A nanobody against the molybdopterin synthase sulfur carrier subunit

The nanobody in this study covers one face of a helix, a neighbouring strand and parts of the surrounding loops on the molybdopterin synthase sulfur carrier subunit from the TACK group of archaea. The surface mixes acidic and basic side chains with aliphatic ones. All structures and binding effects described here are predicted by computation, and none has been measured in a laboratory.

Target sequence: MPKLAKVKVVFPSVIANVTAGEREIEVSASTLREVIDRLVAKYGDAIRDRIFDSSGNLRKLLNFYVNGKNVSFLKQLETQLKDGDKILILPTVSGG

Starting binder sequence: EVQLVESGGGLVQAGGSLRLSCAASGFISNVLGDGWYRQAPGKQRVVVASIYRGGRTYYANSVKGRFTISRDNAKNTVYLQMNSLKPEDTAVYYCARIFQEGVYLDASWGQGTQVTVSS

Structure prediction before any mutation:
């Protein structure tokens, strides 16, 4: 049986309009892809459009961190999660 | 509480087709979508396809163009049409129903159905 992990997802204020003002949510999932699948199921196309470009790739404007490590450097929507993991979604903004 | 029962698995030759069904029963509030996942021998369970409330879908790259997820709300049943099957599609296939209880996003899972694709 796949091992489900209870993780916390923390949203940046810049996407509050697509998360209905929710700042964090708990998700039961095994991988980052499953977490994103839950988020898209809850928040719909609005959050999908913030996360993915038209080709289905992760946008460079948002970063996903699992316990402080940016998953884009690991290239892994398939990153395995463990109980208590914290997923931070942060904008990629500097100077602007 | 919701219960999910998969059916439609079996043995099929490479290039063939199967249609999986996931019949849902019982009660659960705030259903957000449904998905099909698979677990090959010695591998982790991975998402194959999802269908969300409102009808939008997602497919893993390995199955795009070959698999189609659909939902019949009147029958409370989710389907996975699998065409052009390959030996690497061999796995136990699970359906899941995604729901929210309070702030907590979770899923209910079926028991799984075996799909075996021979070359």
């Amino acid at each position: 049986m796949p091992k489900l992990a209870k993780v916390k997802v923390v949203f940046p204020s810049v996407i509050a309009n697509v998360t209905a003002g929710e700042r964090e949510i708990e998700v039961s999932a095994s991988t980052l892809r499953e977490v994103i699948d839950r988020l898209v199921a809850k928040y719909g196309d609005a959050i999908r459009d913030r996360i993915f470009d038209s080709s289905g790739n992760l946008r460079k404007l948002l970063n996903f961190y699992v316990n402080g490590k940016n998953v884009s450097f690991l290239k892994q929507l398939e990153t395995q999660l463990k109980d208590g993991d914290k997923i931070l979604i942060l904008p990629t903004v500097s100077g602007g | 509480e919701v219960q999910l029962v998969e059916s439609g698995g079996g043995l099929v030759q490479a290039g063939g087709s199967l249609r999986l069904s996931c019949a849902a029963s019982g009660f659960i509030s705030n259903v957000l979508g449904d998905g099909w996942y698979r677990q090959a021998p010695g591998k982790q369970r991975v998402v194959v396809a999802s269908i969300y409330r409102g009808g939008r879908t997602y497919y893993a790259n390995s199955v795009k163009g070959r698999f189609t997820i659909s939902r019949d709300n009147a029958k409370n049943t989710v389907y996975l049409q699998m065409n052009s099957l390959k030996p690497e599609d061999t796995a136990v296939y699970y359906c899941a129903r995604i729901f929210q209880e309070g702030v907590y996003l979770d899923a209910s899972w079926g028991q799984g159905t075996q799909v075996t694709v021979s070359s």

Residues are numbered sequentially along each chain, not by an antibody scheme. At the start, the binder's CDR3 lies along the target strand from I25 to S28, while all three CDRs and part of the framework meet the target helix from R33 to K42. Each design makes one swap in the running best, initially the starting binder.

The first design carries Y58K in CDR2, and according to the prediction it binds worse than the running best. The tyrosine rests against target R33 and hydrogen-bonds to it, whereas the lysine variant has no reliable placement on the target. Repulsion between lysine and arginine is a plausible cause.

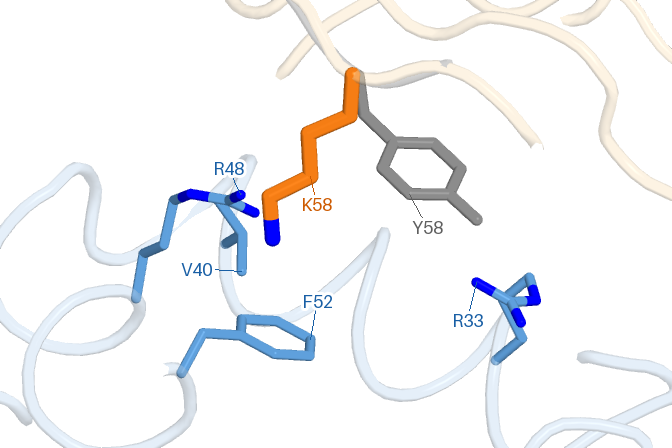
Y58K, overlaid on the earlier pose near target R33 and R48, with the old side chain in gray, the new one in orange and target residues in blue. These views use one predicted model apiece and draw its polar contacts as dashes; some don't hold up in repeat predictions, and the text doesn't count them.

Predicted affinity following L32E, in CDR1, turns out lower. The leucine lies against target A41 and K42. Glutamate might in principle pair with that lysine, but no convincing complex emerges, which suggests that nonpolar contact matters more here than an opposite charge.

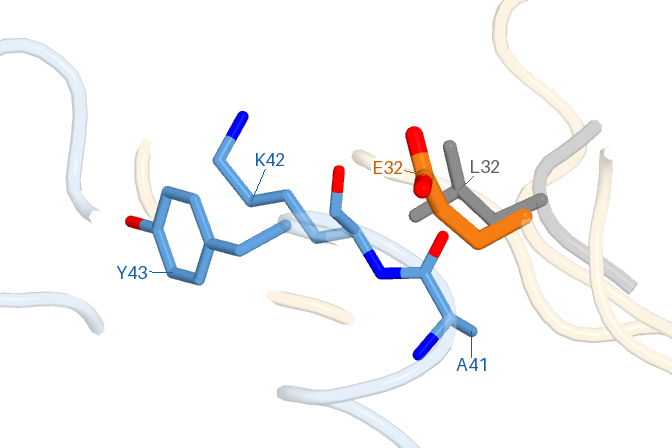
L32E, overlaid on the earlier pose beside target A41, K42 and Y43.

With L105D in the binder's CDR3, computed affinity decreases relative to the running best. The leucine sits between strand and helix, touching target I25, V27, R38, L39 and K42, while its backbone hydrogen-bonds to those of target E26 and S28. The variant's position is uncertain. Aspartate probably pays heavily for shedding water in a recess that suits a hydrocarbon.

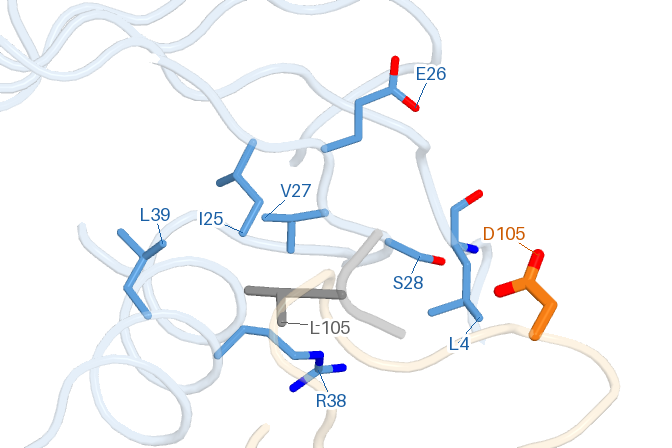
L105D, overlaid on the earlier pose among target I25, V27, R38 and L39.

The modelled effect of Y52R, judged against the running best, is a reduction in binding. This CDR2 tyrosine hydrogen-bonds to target D37 and lies across D37, V40 and A41. Arginine yields no dependable pose despite the nearby acid, perhaps because a flexible, charged chain covers the helix less well than a ring.

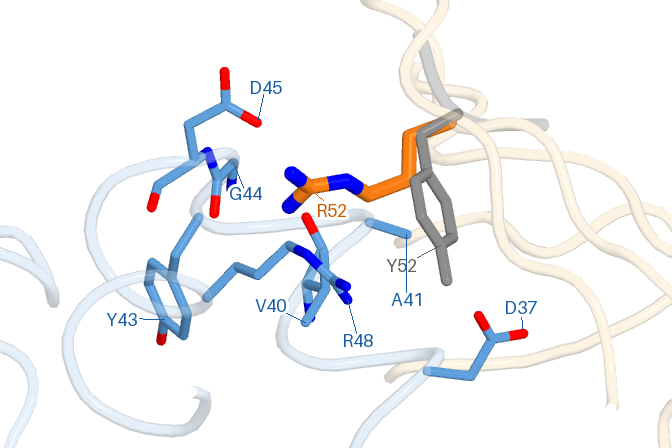
Y52R, overlaid on the earlier pose near target D37, V40, A41 and R48.

Bearing Y52W instead, the binder is expected to bind less strongly. Tryptophan is still aromatic, but it is bulkier and lacks the hydroxyl with which tyrosine can bond to target D37. The variant cannot be placed with confidence, so aromatic character alone seems insufficient. The starting binder remains the running best.

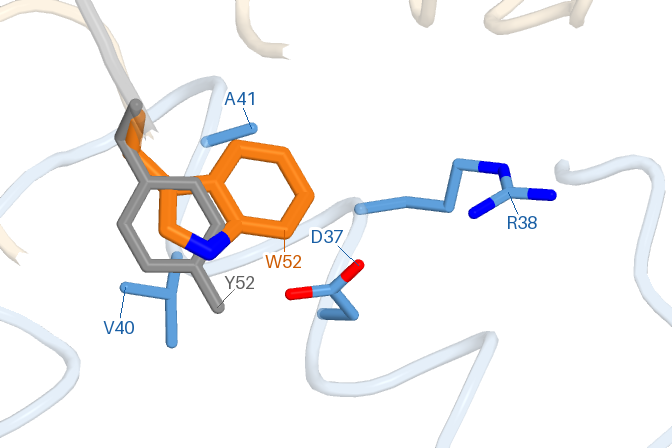
Y52W, overlaid on the earlier pose against target D37, R38, V40 and A41.

According to the prediction, the V103T variant binds better than the running best. The CDR3 valine only grazes target I25 and E26, whereas threonine, similar in shape but polar, comes with a main-chain hydrogen bond to the backbone of E26.

Contacts also change farther away. Binder Y52 now hydrogen-bonds to target R48, binder Y58 leans on that same arginine, and binder Q44 meets target E78, while binder Y37 loses its contacts with target E34, D37 and R38. The gain may reflect both closer strand pairing and this wider adjustment. V103T is carried forward.

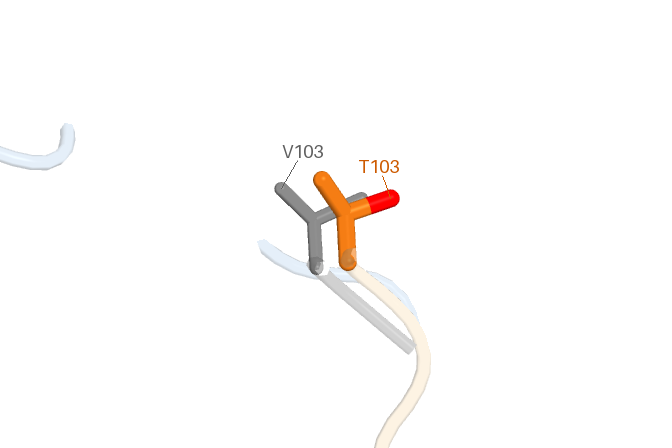
V103T on the binder, with no target residue close enough to be drawn.

Computed affinity following Y52R, now in the T103 background, turns out lower. Here the tyrosine touches target A41 and hydrogen-bonds to R48, and its replacement again leaves the binding mode unresolved. Arginine would bring a positive charge toward target R48, which may add to the cost of losing the ring.

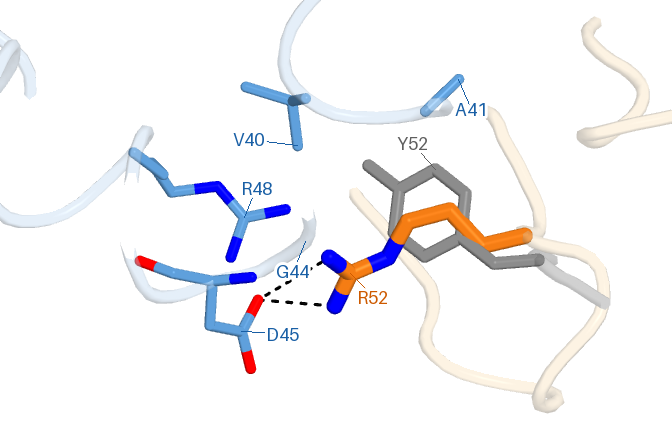
Y52R with target V40, A41, D45 and R48.

With Y52N on the binder, predicted affinity falls far below that of the running best. No trustworthy complex is obtained. Asparagine can form hydrogen bonds, but it is probably too short to cover target A41 and reach R48 as tyrosine does.

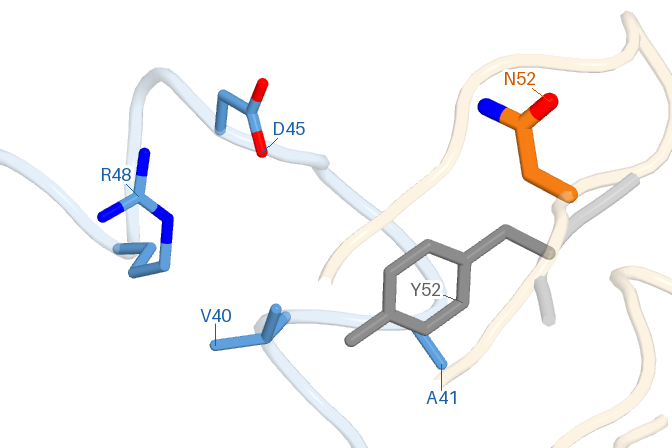
Y52N beside target V40, A41, D45 and R48.

The computed effect of Y58F on binding is roughly neutral. Phenylalanine lies against target R48 just as tyrosine does, so the hydroxyl appears dispensable in this arrangement. Binder Y37 gains a hydrogen bond to target D37, and binder R45 a contact with target P2, without clear benefit. The running best keeps Y58.

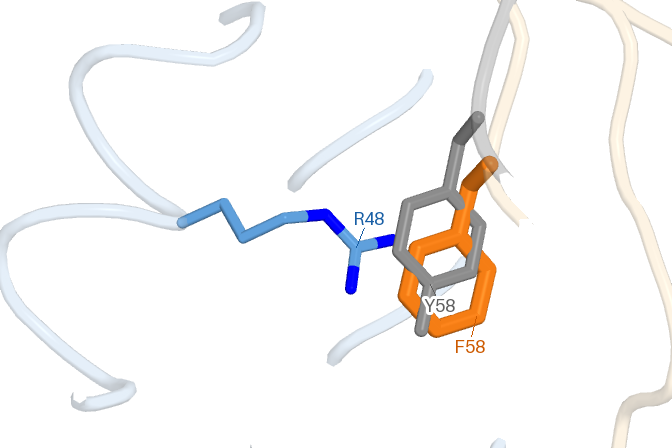
Y58F next to target R48.

Bearing Y104N in CDR3, the binder is predicted to bind more strongly. The tyrosine rests on target K6, E26 and V27. Asparagine keeps the contact with E26 and adds hydrogen bonds to the backbone of target V27 and S28 and to the S28 side chain. A compact amide, able both to donate and to accept, seems to match the polar groups of this strand better than a large ring. Y104N joins V103T in the running best.

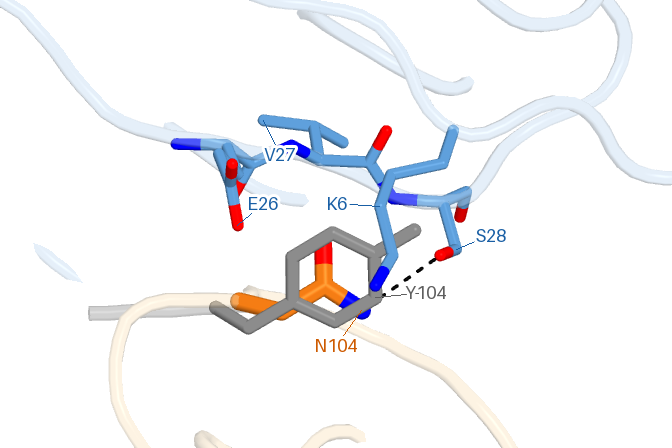
Y104N along target K6, E26, V27 and S28.

According to the prediction, the Y52G variant binds far worse than the running best. Glycine removes the side chain that covers target V40 and A41 and bonds to R48, and no credible bound arrangement remains. Added flexibility in CDR2 may compound the loss.

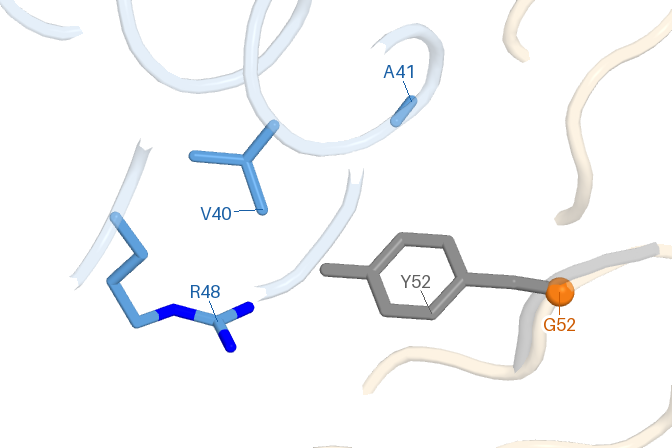
Y52G, overlaid on the earlier pose near target V40, A41 and R48.

Modelled affinity following N104D turns out much lower. Aspartate has nearly the shape of asparagine and still touches target E26, but it sets one negative charge beside another, and the hydrogen bonds to target V27 and S28 disappear. The binder shifts: its Y52 and Y58 leave target R48, while its Y37 and I98 gain contact with target R38. Repulsion and the loss of the amide donor probably both contribute.

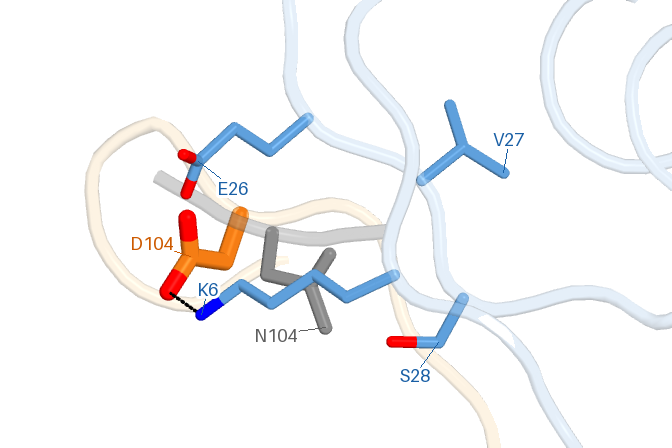
N104D with target K6, E26, V27 and S28.

With R56Y in the binder's CDR2, expected affinity decreases relative to the running best. The arginine forms a salt bridge with target D45, whereas tyrosine settles on target D37 and V40 in an altered pose. Binder Y37 gains contacts with target E34 and R38, but binder R45 loses its salt bridge to target E34, and binder Y52 its bond to target R48. The new contacts apparently do not repay the lost ones.

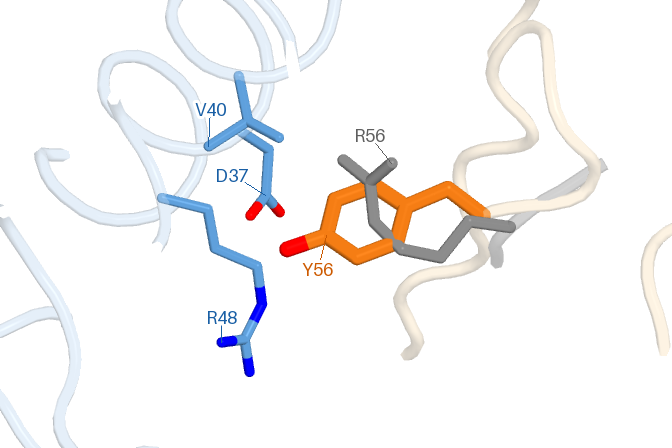
R56Y near target D37, V40 and R48, with the old binder overlaid on the new pose.

The predicted effect of Q100D, judged against the running best, is a large reduction in binding. This CDR3 glutamine lies against target K42 and hydrogen-bonds to it. Aspartate offers the lysine an opposite charge, yet the variant finds no well-defined position. Its shorter reach may be responsible, though the contacts do not settle the matter.

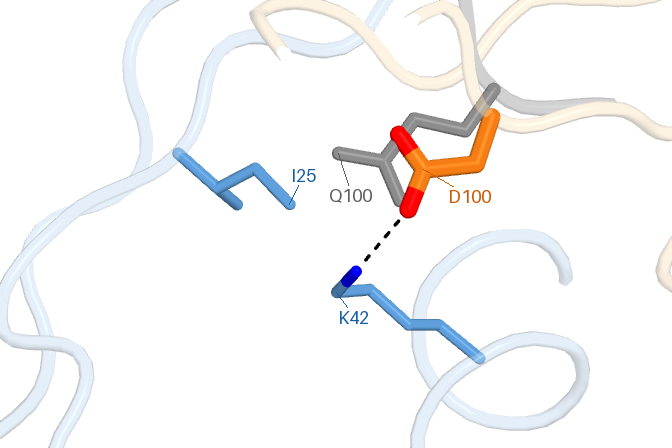
Q100D with target I25 and K42.

Bearing L32I, the binder is modelled as binding less strongly. Leucine touches both target A41 and K42, but isoleucine reaches only A41. The pose moves, separating binder V46 from target R33 and binder Y52 and Y58 from target R48. Together with L32E, this suggests that the position depends on leucine's shape as well as its nonpolar character.

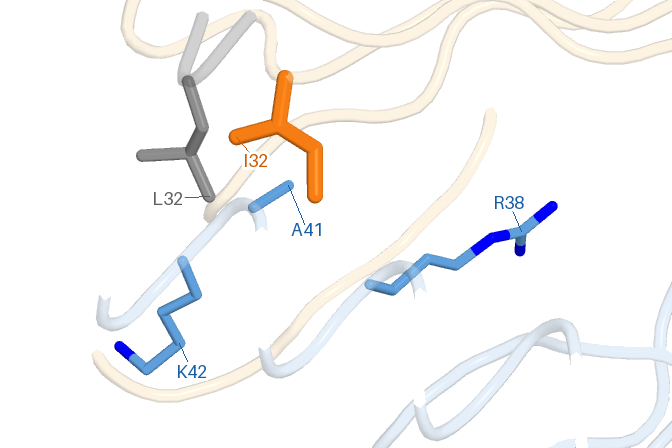
L32I beside target R38, A41 and K42.

According to the prediction, the Y58L variant binds about as well as the running best. Leucine takes over the contact with target R48, while binder Y37 gains a hydrogen bond to target R38 and binder Y52 loses its bond to R48. A sizeable nonpolar side chain seems to suffice here, even without a ring. The swap is not retained.

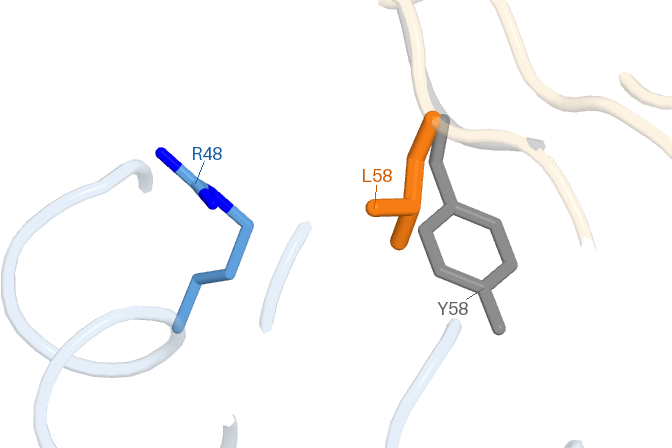
Y58L next to target R48, with the old binder overlaid on the new pose.

Predicted affinity following I98D, in CDR3, turns out much higher. In the running best, the isoleucine touches only target A41. Aspartate preserves that contact and forms a salt bridge with target R38, which also gains a hydrogen bond from binder Y37. The likely advantage is that an ion pair is added without giving up the existing contact. I98D is carried forward with V103T/Y104N.

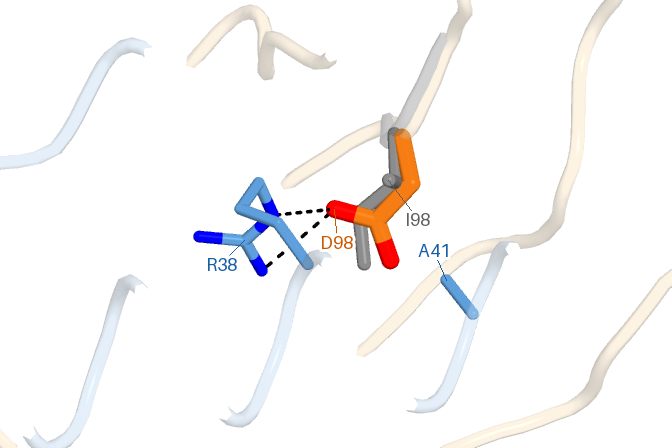
I98D with target R38 and A41.

With Y58E on the binder, computed affinity drops steeply relative to the running best. The tyrosine rests on target R48, and although glutamate could in principle pair with it, no reliable complex results. Since phenylalanine and leucine are tolerated and both lysine and glutamate do poorly, the position appears to call for uncharged packing surface.

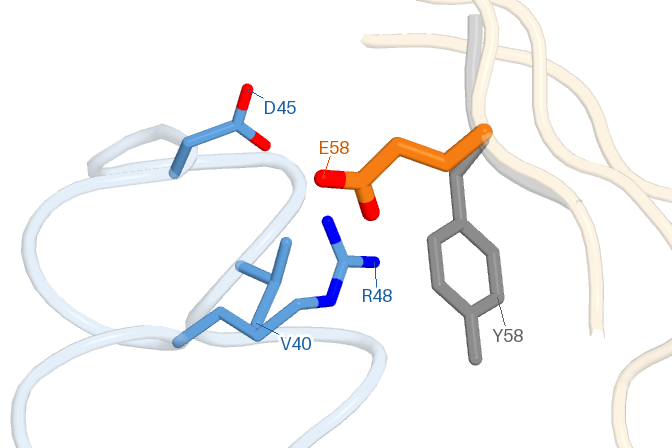
Y58E, overlaid on the earlier pose near target V40, D45 and R48.

The modelled effect of A107T, in CDR3, is a large reduction in binding. Alanine touches target R38, and threonine keeps that contact and even adds a hydrogen bond, so the contacts do not explain the loss. One possibility is that the branched side chain crowds the arginine where it meets binder D98. A107 stays.

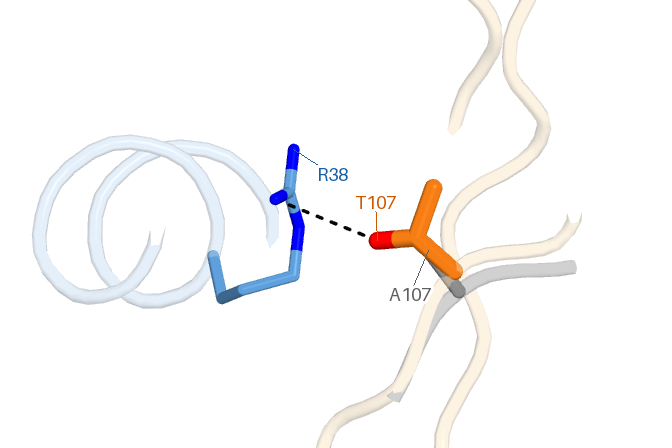
A107T beside target R38.

The best design overall is I98D/V103T/Y104N, which is predicted to bind far better than the starting binder, with a confidently modelled interface.

Final binder sequence: EVQLVESGGGLVQAGGSLRLSCAASGFISNVLGDGWYRQAPGKQRVVVASIYRGGRTYYANSVKGRFTISRDNAKNTVYLQMNSLKPEDTAVYYCARDFQEGTNLDASWGQGTQVTVSS

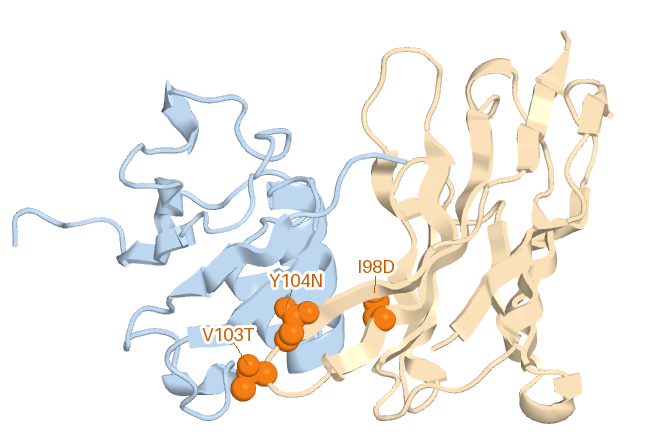
The whole final complex, with the target in pale blue, the binder in pale orange and the side chains of I98D/V103T/Y104N as orange spheres.

Along the target strand, the predictions favor neutral hydrogen-bonding residues beside a hydrophobic anchor. Threonine at binder position 103 bonds to target E26, asparagine at 104 bonds to target V27 and S28, and leucine at 105 fills the space between strand and helix. Against the helix, they favor aspartate at binder position 98 to pair with target R38, a small alanine at 107 beside that arginine, and leucine at 32 and glutamine at 100 to meet target K42. In CDR2, they prefer tyrosine at 52 over every replacement tried, arginine at 56 opposite target D45, and tyrosine, phenylalanine or leucine at 58 against target R48.

The predictions argue against isoleucine at binder position 32, threonine at 107, and an acid at 104 beside target E26. They also disfavor the charged replacements tried at binder positions 32, 52, 58, 100 and 105, even where an opposite charge lies close by. On this surface, a new charge appears to help when it reaches its partner and leaves the existing packing and hydrogen bonds intact.